# Reading a minibinder interface on MEK5

The binder covers a patch of strands, loops and helix on isoform 4 of dual specificity mitogen-activated protein kinase kinase 5 (MEK5). Aspartates cluster around one loop, an isoleucine and an arginine lie nearby, and the adjoining helix carries glutamates.

Target sequence: MLWLALGPFCAMENQVLVIRIKIPNSGAVDWTVHSGPQLLFRDVLDVIGQVLPEATTTAFEYEDEDGDRITVRSDEEMKAMLSYYYSTVMEQQVNGQLIEPLQIFPRGYRRGSRLREY

Starting binder: MDPFIRELIELRDESERIAADPGLSIREKRLELKRVKYVGLQLSQDAMSKAKDPAIFEIYLQAALNFIEKNAEITRAVEAQQ

Here is the predicted structure of the unmutated complex.
């Protein structure tokens, strides 16, 4: 497994992290992260709350290589997401490809509405 | 017990609990098992990167591989229930 043999966190020291927050029914908002290694799950929720002020965001998802949406709702799951993402960054760099932003999909509720996924 | 080994055992146990949870659909179980797998992979990479003794590194690698195989076995059993 690519994840088992790599030291992905050394590569992270030289990379700008761009998180792409997908907005329901439209495009996305790109957030350039400057706090890198200290990024917490709560920090991401706070930024999503600024982008979607009429919603209560409780979690978010990322897509894995199979297109499955994997839920993040803790710092441990956040670390797993980042580890996965930086393994794809390393592969992109080896292949001479452009580095893609980390795409996430907010999950939560809108005030006064029935439960809806973002 | 070594903290990393303890954490992997807890994740293996969580994989078993997910598979046995009557409140989760097959799809929900499959996705939760992936979430647990990715947490285990990240923890394994972290532990192995800090292991300076080659013997400890080998123990951690074998523990990580055993966890992955068990999680995969459970996932296949869940998928077979469809």
């Amino acid at each position: 497994m690519l994840w088992l043999a790599l030291g992905p966190f050394c590569a992270m020291e030289n990379q700008v992290l761009v998180i792409r927050i997908k907005i329901p029914n439209s495009g996305a908002v790109d957030w350039t992260v400057h706090s890198g290694p200290q990024l917490l799950f709560r920090d991401v929720l706070d930024v999503i709350g600024q982008v979607l002020p009429e919603a209560t965001t409780t979690a978010f998802e990322y897509e894995d290589e199979d297109g499955d949406r994997i839920t993040v709702r803790s710092d441990e799951e956040m670390k797993a997401m980042l580890s996965y993402y930086y393994s794809t960054v390393m592969e992109q760099q080896v292949n001479g490809q452009l580095i893609e932003p980390l795409q996430i999909f907010p999950r939560g509720y809108r005030r006064g509405s029935r439960l809806r996924e973002y | 017990m070594d903290p990393f080994i303890r954490e992997l055992i807890e994740l293996r146990d969580e994989s078993e609990r997910i598979a046995a949870d009557p409140g989760l659909s097959i799809r929900e179980k499959r996705l939760e098992l992936k979430r647990v797998k990715y947490v285990g992979l990240q923890l394994s990479q972290d532990a192995m990167s800090k292991a300076k003794d080659p013997a400890i590194f080998e123990i951690y690698l074998q523990a990580a591989l055993n966890f992955i195989e068990k999680n995969a076995e459970i996932t296949r059993a869940v998928e077979a229930q469809q």

The 82-residue binder meets this surface mainly through its helix 2. Each mutant is built on the running best and compared with it. All structures and changes in binding described here are computed predictions, not laboratory measurements.

## Helix 2 and the aspartate loop

What does R30I+R35K+L41M+L65F do to the starting binder?

Result: It is expected to reduce affinity. The salt bridges from binder Arg30 to target Asp68 and from binder Arg35 to target Glu77 disappear, and the binder docks differently. Its Met41 now lies against target Asp46, and its Phe65 against target Val29, Trp31, Val47 and Val51. This new hydrophobic contact apparently cannot make up for the original arrangement.

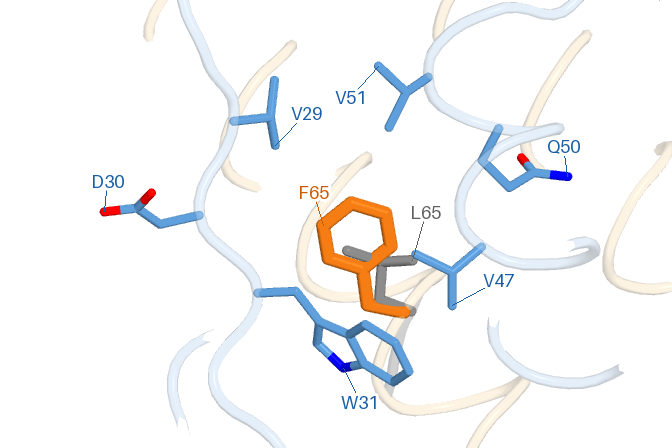
L65F near target Val29, Trp31, Val47 and Val51, with the old binder laid onto the new pose (old side chain gray, new one orange, target residues blue). Dashes in these pictures mark polar contacts in a single prediction; only those that persist from model to model count as bonds in the text.

How does L31R+E32S+R35Q+M48V compare?

Result: It scores far below the start. Binder Arg31 pairs with target Glu61 but also approaches the like-charged target Arg107. Meanwhile, binder Ser32 and Gln35 give up the salt bridges to target Arg73 and Glu77, respectively. Poorer charge matching may be responsible, though no substitution can be singled out.

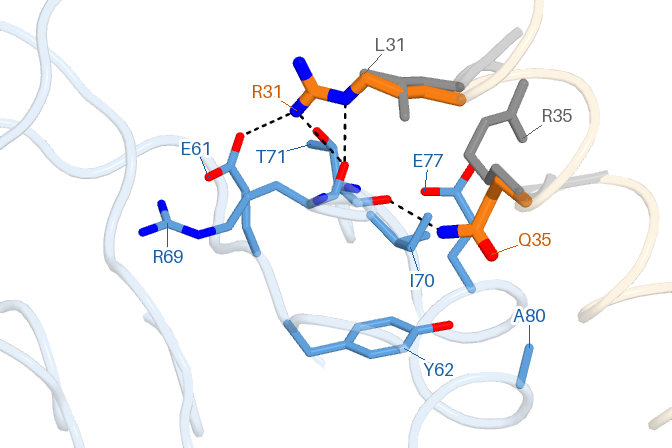
R35Q and L31R with target Glu61, Arg69, Ile70, Thr71 and Glu77.

What happens with K34R, which keeps the positive charge?

Result: A large predicted loss. Binder Lys34 forms salt bridges with target Asp64, Asp66 and Asp68 and rests against target Ile70. With arginine, the binder cannot be placed reliably. Lysine's compact ammonium group may fit among these carboxylates in a way that the broad guanidinium group cannot.

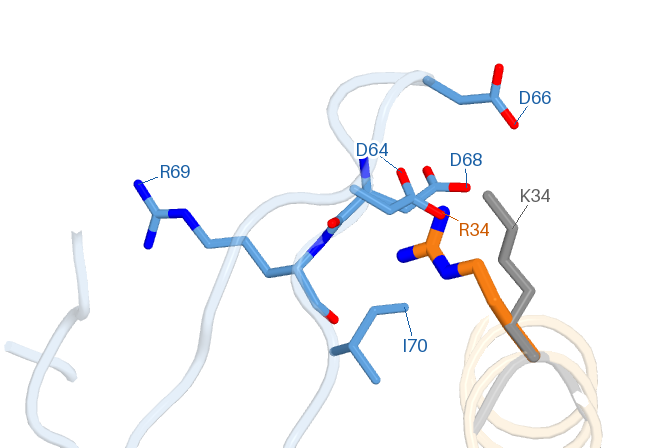
K34R laid onto the earlier pose, beside target Asp64, Asp66, Asp68 and Ile70.

## Helix 3, at the edge of the interface

What is the effect of L65M?

Result: Predicted affinity is essentially unchanged, and the start remains the running best. Binder Leu65 only grazes target Leu4, and methionine makes no lasting contact, so little seems to be at stake in this hydrophobic swap.

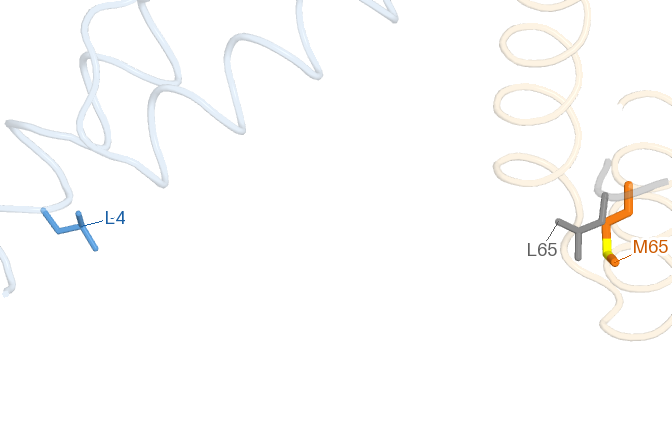
L65M with target Leu4.

And what of the nearby I68L?

Result: This mutant is expected to enhance affinity and becomes the running best. Neither side chain at binder position 68 keeps contact with the target, so contacts do not explain the gain. Leucine generally suits a helix better than the beta-branched isoleucine, which may steady the binder's fold.

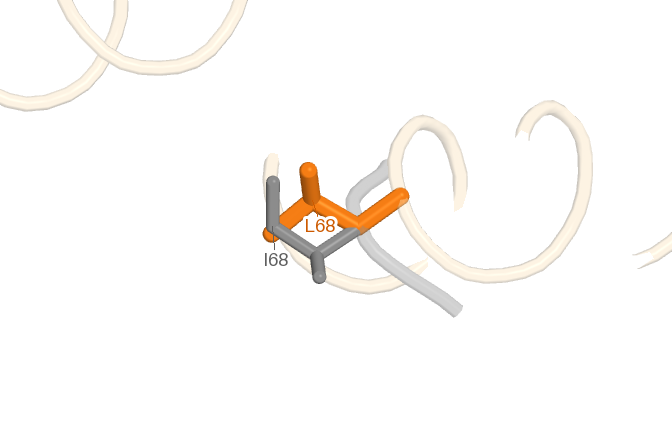
I68L, with no target residue close enough to draw.

## The middle of helix 2

With Leu68 carried forward in the binder, how does E32N+R35T+Y38K+V39R fare?

Result: It scores far below the running best, and no dependable binding arrangement emerges. The substitutions remove the salt-bridge partners of target Arg73 and Glu77. They also remove binder Tyr38, which hydrogen-bonds to target Asp64 and lies against target Ile70. A flexible lysine is probably a poor stand-in for that ring and hydroxyl, although its share of the loss is unknown.

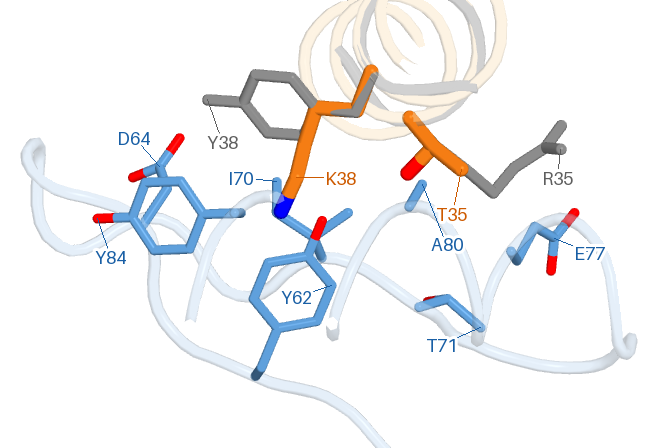
R35T and Y38K laid onto the earlier pose, near target Asp64, Ile70, Thr71 and Glu77.

What follows from R30M+E32R+R35L+Y38R?

Result: Affinity is expected to fall sharply. The binder adopts another pose, in which none of the new side chains holds on to the target. Their predecessors engage target Asp68, Arg73, Glu77 and Asp64, respectively, so together those polar links plausibly set the helix's position.

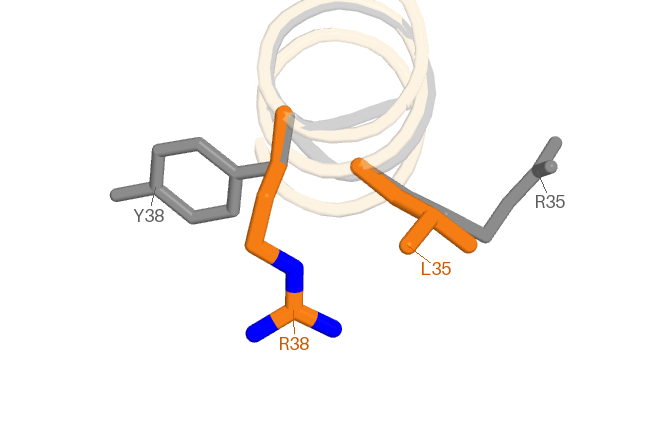
R35L and Y38R, with the old binder laid onto the new pose and no target residue near enough to draw.

What does K34V do on its own?

Result: A large predicted loss, with the binder's placement left uncertain. Valine has neither the reach nor the charge to pair with target Asp64, Asp66 and Asp68. Taken with K34R, this suggests that the site selects for both charge and shape.

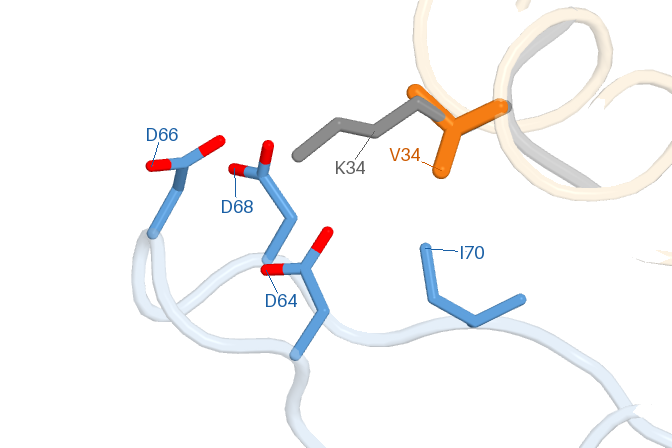
K34V laid onto the earlier pose, with target Asp64, Asp66, Asp68 and Ile70.

How does the charge reversal E32R turn out?

Result: It is expected to reduce affinity. Binder Glu32 forms a salt bridge with target Arg73, whereas arginine finds no stable partner. The loss is smaller than those at binder position 34, which suggests a supporting role for this pair.

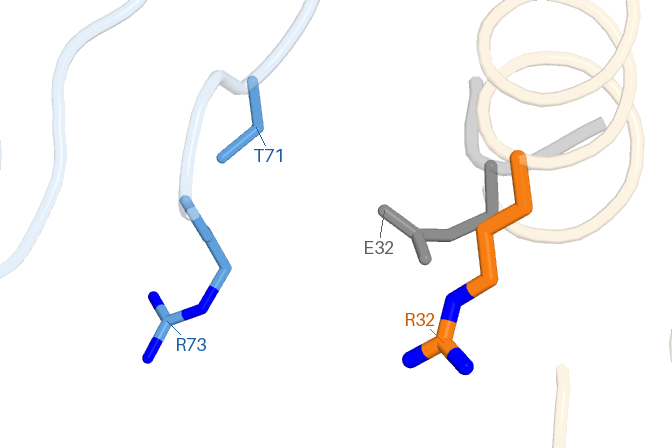
E32R with target Thr71 and Arg73.

## Facing the target's helix

Binder Val39 rests against target Glu77, so what does V39K do?

Result: It scores far below the running best. Lysine still touches target Glu77 but forms no salt bridge with it, and the contacts do not account for so large a drop. Perhaps a long, charged side chain is costly to confine here. An opposite charge nearby does not guarantee a pairing.

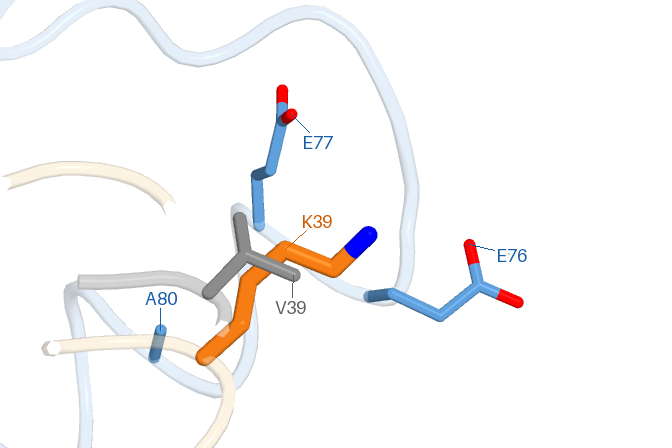
V39K with target Glu76, Glu77 and Ala80.

What about V39I at the same position?

Result: It scores about level with the running best, and valine stays. Isoleucine keeps the contact with target Glu77 and also reaches target Glu76. Being nonpolar and beta-branched like valine, it probably does much the same job.

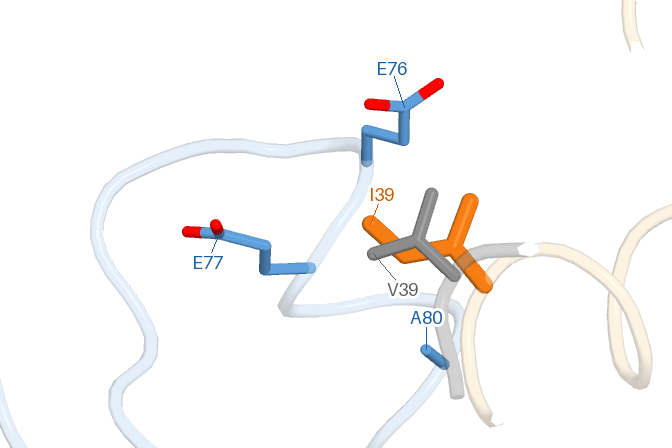
V39I with target Glu76, Glu77 and Ala80.

Where does E7S+K34N+Y38I+Q42W land?

Result: It is expected to reduce affinity greatly, and the modelled complex is unreliable. Replacing binder Glu7 removes a like charge near target Glu76, but binder Lys34 and Tyr38 go too, and a bulky tryptophan replaces the glutamine beside target Lys79, Ala80 and Ser83. Judging by the single mutants, losing the lysine could be enough.

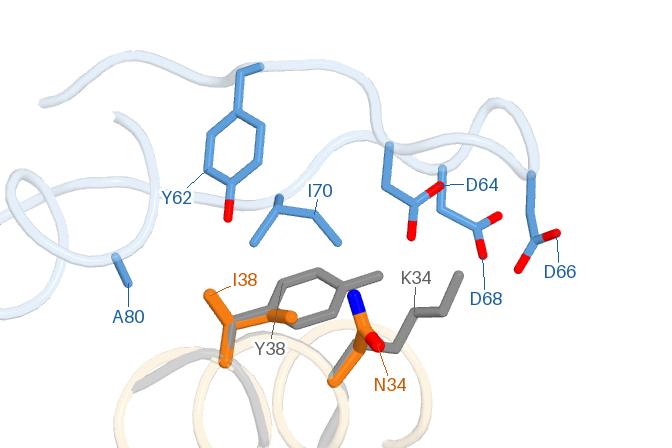
Y38I and K34N laid onto the earlier pose, near target Tyr62, Asp64, Asp66, Asp68 and Ile70.

## Helix 3, away from the contact surface

What does L61R bring?

Result: A predicted gain, so Arg61 joins Leu68 in the running best. Neither leucine nor arginine makes a persistent target contact here, leaving the cause open. Added positive charge might complement the acidic patch from a distance.

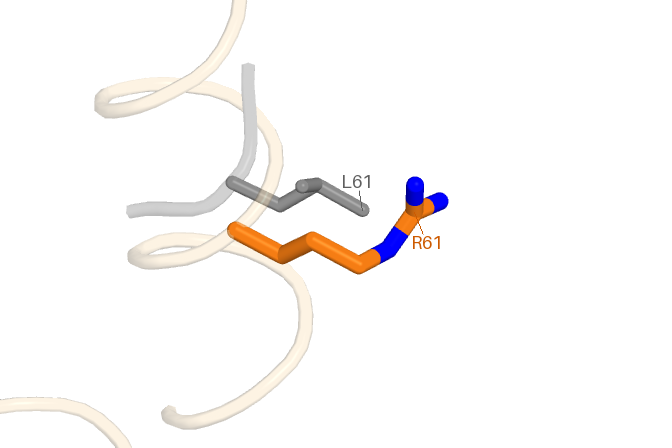
L61R, with no target residue close enough to draw.

## Across the target's strands and helix

On this background, how does R35Y+V39M+S44M+M48L perform?

Result: It scores far below the running best and yields no trustworthy pose. Binder Ser44 and Met48 have no regular target contacts to lose, whereas binder Arg35 and Val39 both meet target Glu77. An aromatic ring and a longer neighbour may crowd that spot, but the effects cannot be separated.

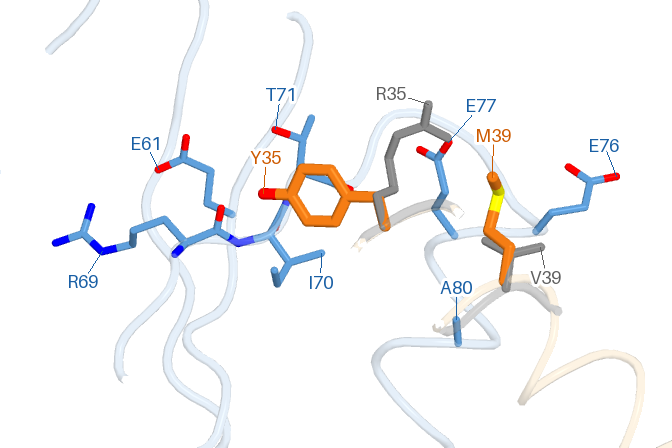
R35Y and V39M laid onto the earlier pose, near target Ile70, Thr71, Glu76 and Glu77.

What is the outcome of L31Q+K34Y+V39D+Q45F?

Result: A large predicted loss, with no clear docking position. The target's aspartates lose their lysine partner, and binder Asp39 would bring negative charge up to target Glu77. Binder Phe45 also cannot make the hydrogen bond that glutamine offers target Ser83. Any of these could contribute.

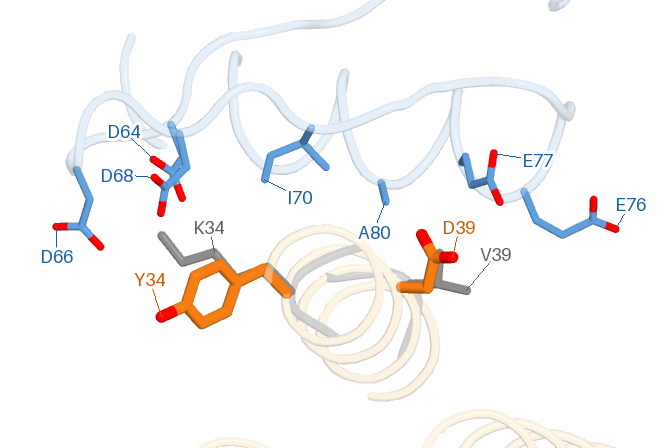
K34Y and V39D laid onto the earlier pose, near target Asp64, Asp66, Asp68, Glu76 and Glu77.

Binder Arg35 lies near both Arg73 and Glu77 of the target, so which way does R35E go?

Result: It is expected to reduce affinity substantially. Glutamate gains a salt bridge with target Arg73 but faces a like charge in target Glu77. The pose shifts, and binder Glu32 loses its own bridge to target Arg73. The new pair thus seems to displace an existing one while adding repulsion.

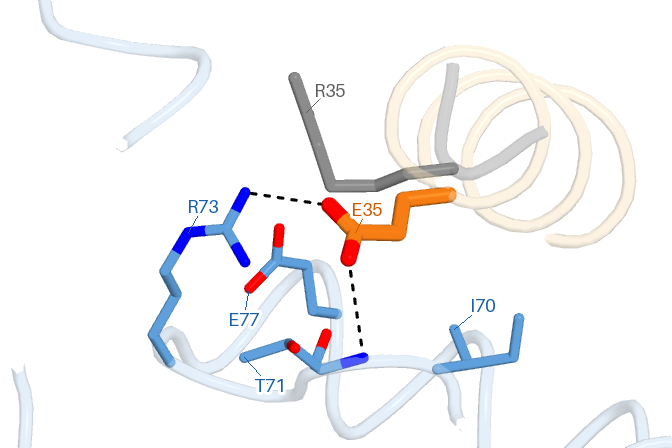
R35E with target Ile70, Thr71, Arg73 and Glu77.

How does R35N+Q42Y+Q45R+M48L compare?

Result: It scores above the running best, and all its substitutions are kept. Binder Asn35 stays against target Ile70 and hydrogen-bonds to target Glu77 and the backbone of target Thr71. It gives up a salt bridge but no longer puts a positive charge beside target Arg73.

Binder Tyr42 covers target Lys79, Ala80 and Ser83, as glutamine does. Binder Arg45 hydrogen-bonds to both the side chain and the backbone of target Ser83, while binder Leu48 makes no lasting contact. Elsewhere, binder Tyr38 now reaches target Tyr84, and binder Val39 adds target Glu76 and Ala80. A closer fit along the target's helix may explain the gain, but the credit belongs to the set.

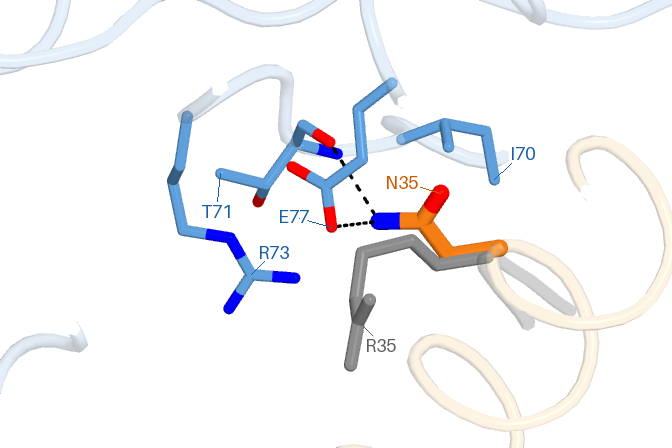
R35N with target Ile70, Thr71, Arg73 and Glu77.

## The interface as a whole

The overall best design carries R35N+Q42Y+Q45R+M48L+L61R+I68L and scores far above the start, with a confidently predicted interface.

Its sequence: MDPFIRELIELRDESERIAADPGLSIREKRLELKNVKYVGLYLSRDALSKAKDPAIFEIYRQAALNFLEKNAEITRAVEAQQ

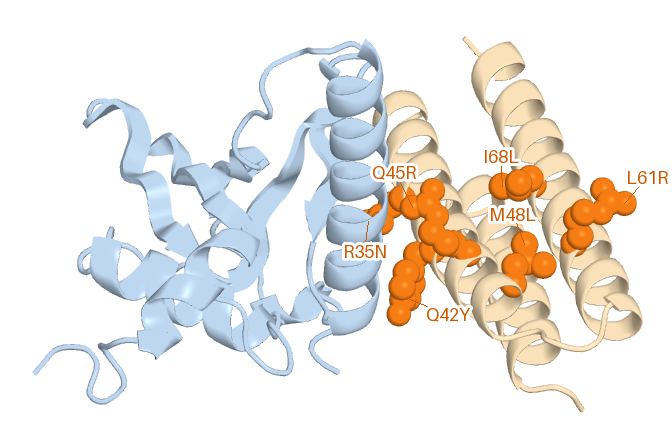
The whole final complex, with the target pale blue, the binder pale orange and the side chains that differ from the start as orange spheres.

The predictions favor a binder helix that presents Lys34 to the target's Asp64, Asp66 and Asp68, supported by binder Arg30 at target Asp68 and binder Glu32 at target Arg73. Binder Tyr38 supplies a ring and a hydrogen bond, though it is never changed alone. Binder position 39 is best served by a compact nonpolar side chain, either valine or isoleucine. The predictions also favor the binder's neutral, hydrogen-bonding Asn35, aromatic Tyr42 and long, polar Arg45 as a group with Leu48, along with Arg61 and Leu68 away from direct contact.

On the binder, they argue against replacing Lys34, even with arginine, against reversing the charge at position 32 or 35, and against lysine at position 39. Although this surface is largely acidic, a charge in contact with it appears to need the shape and position to meet a particular partner.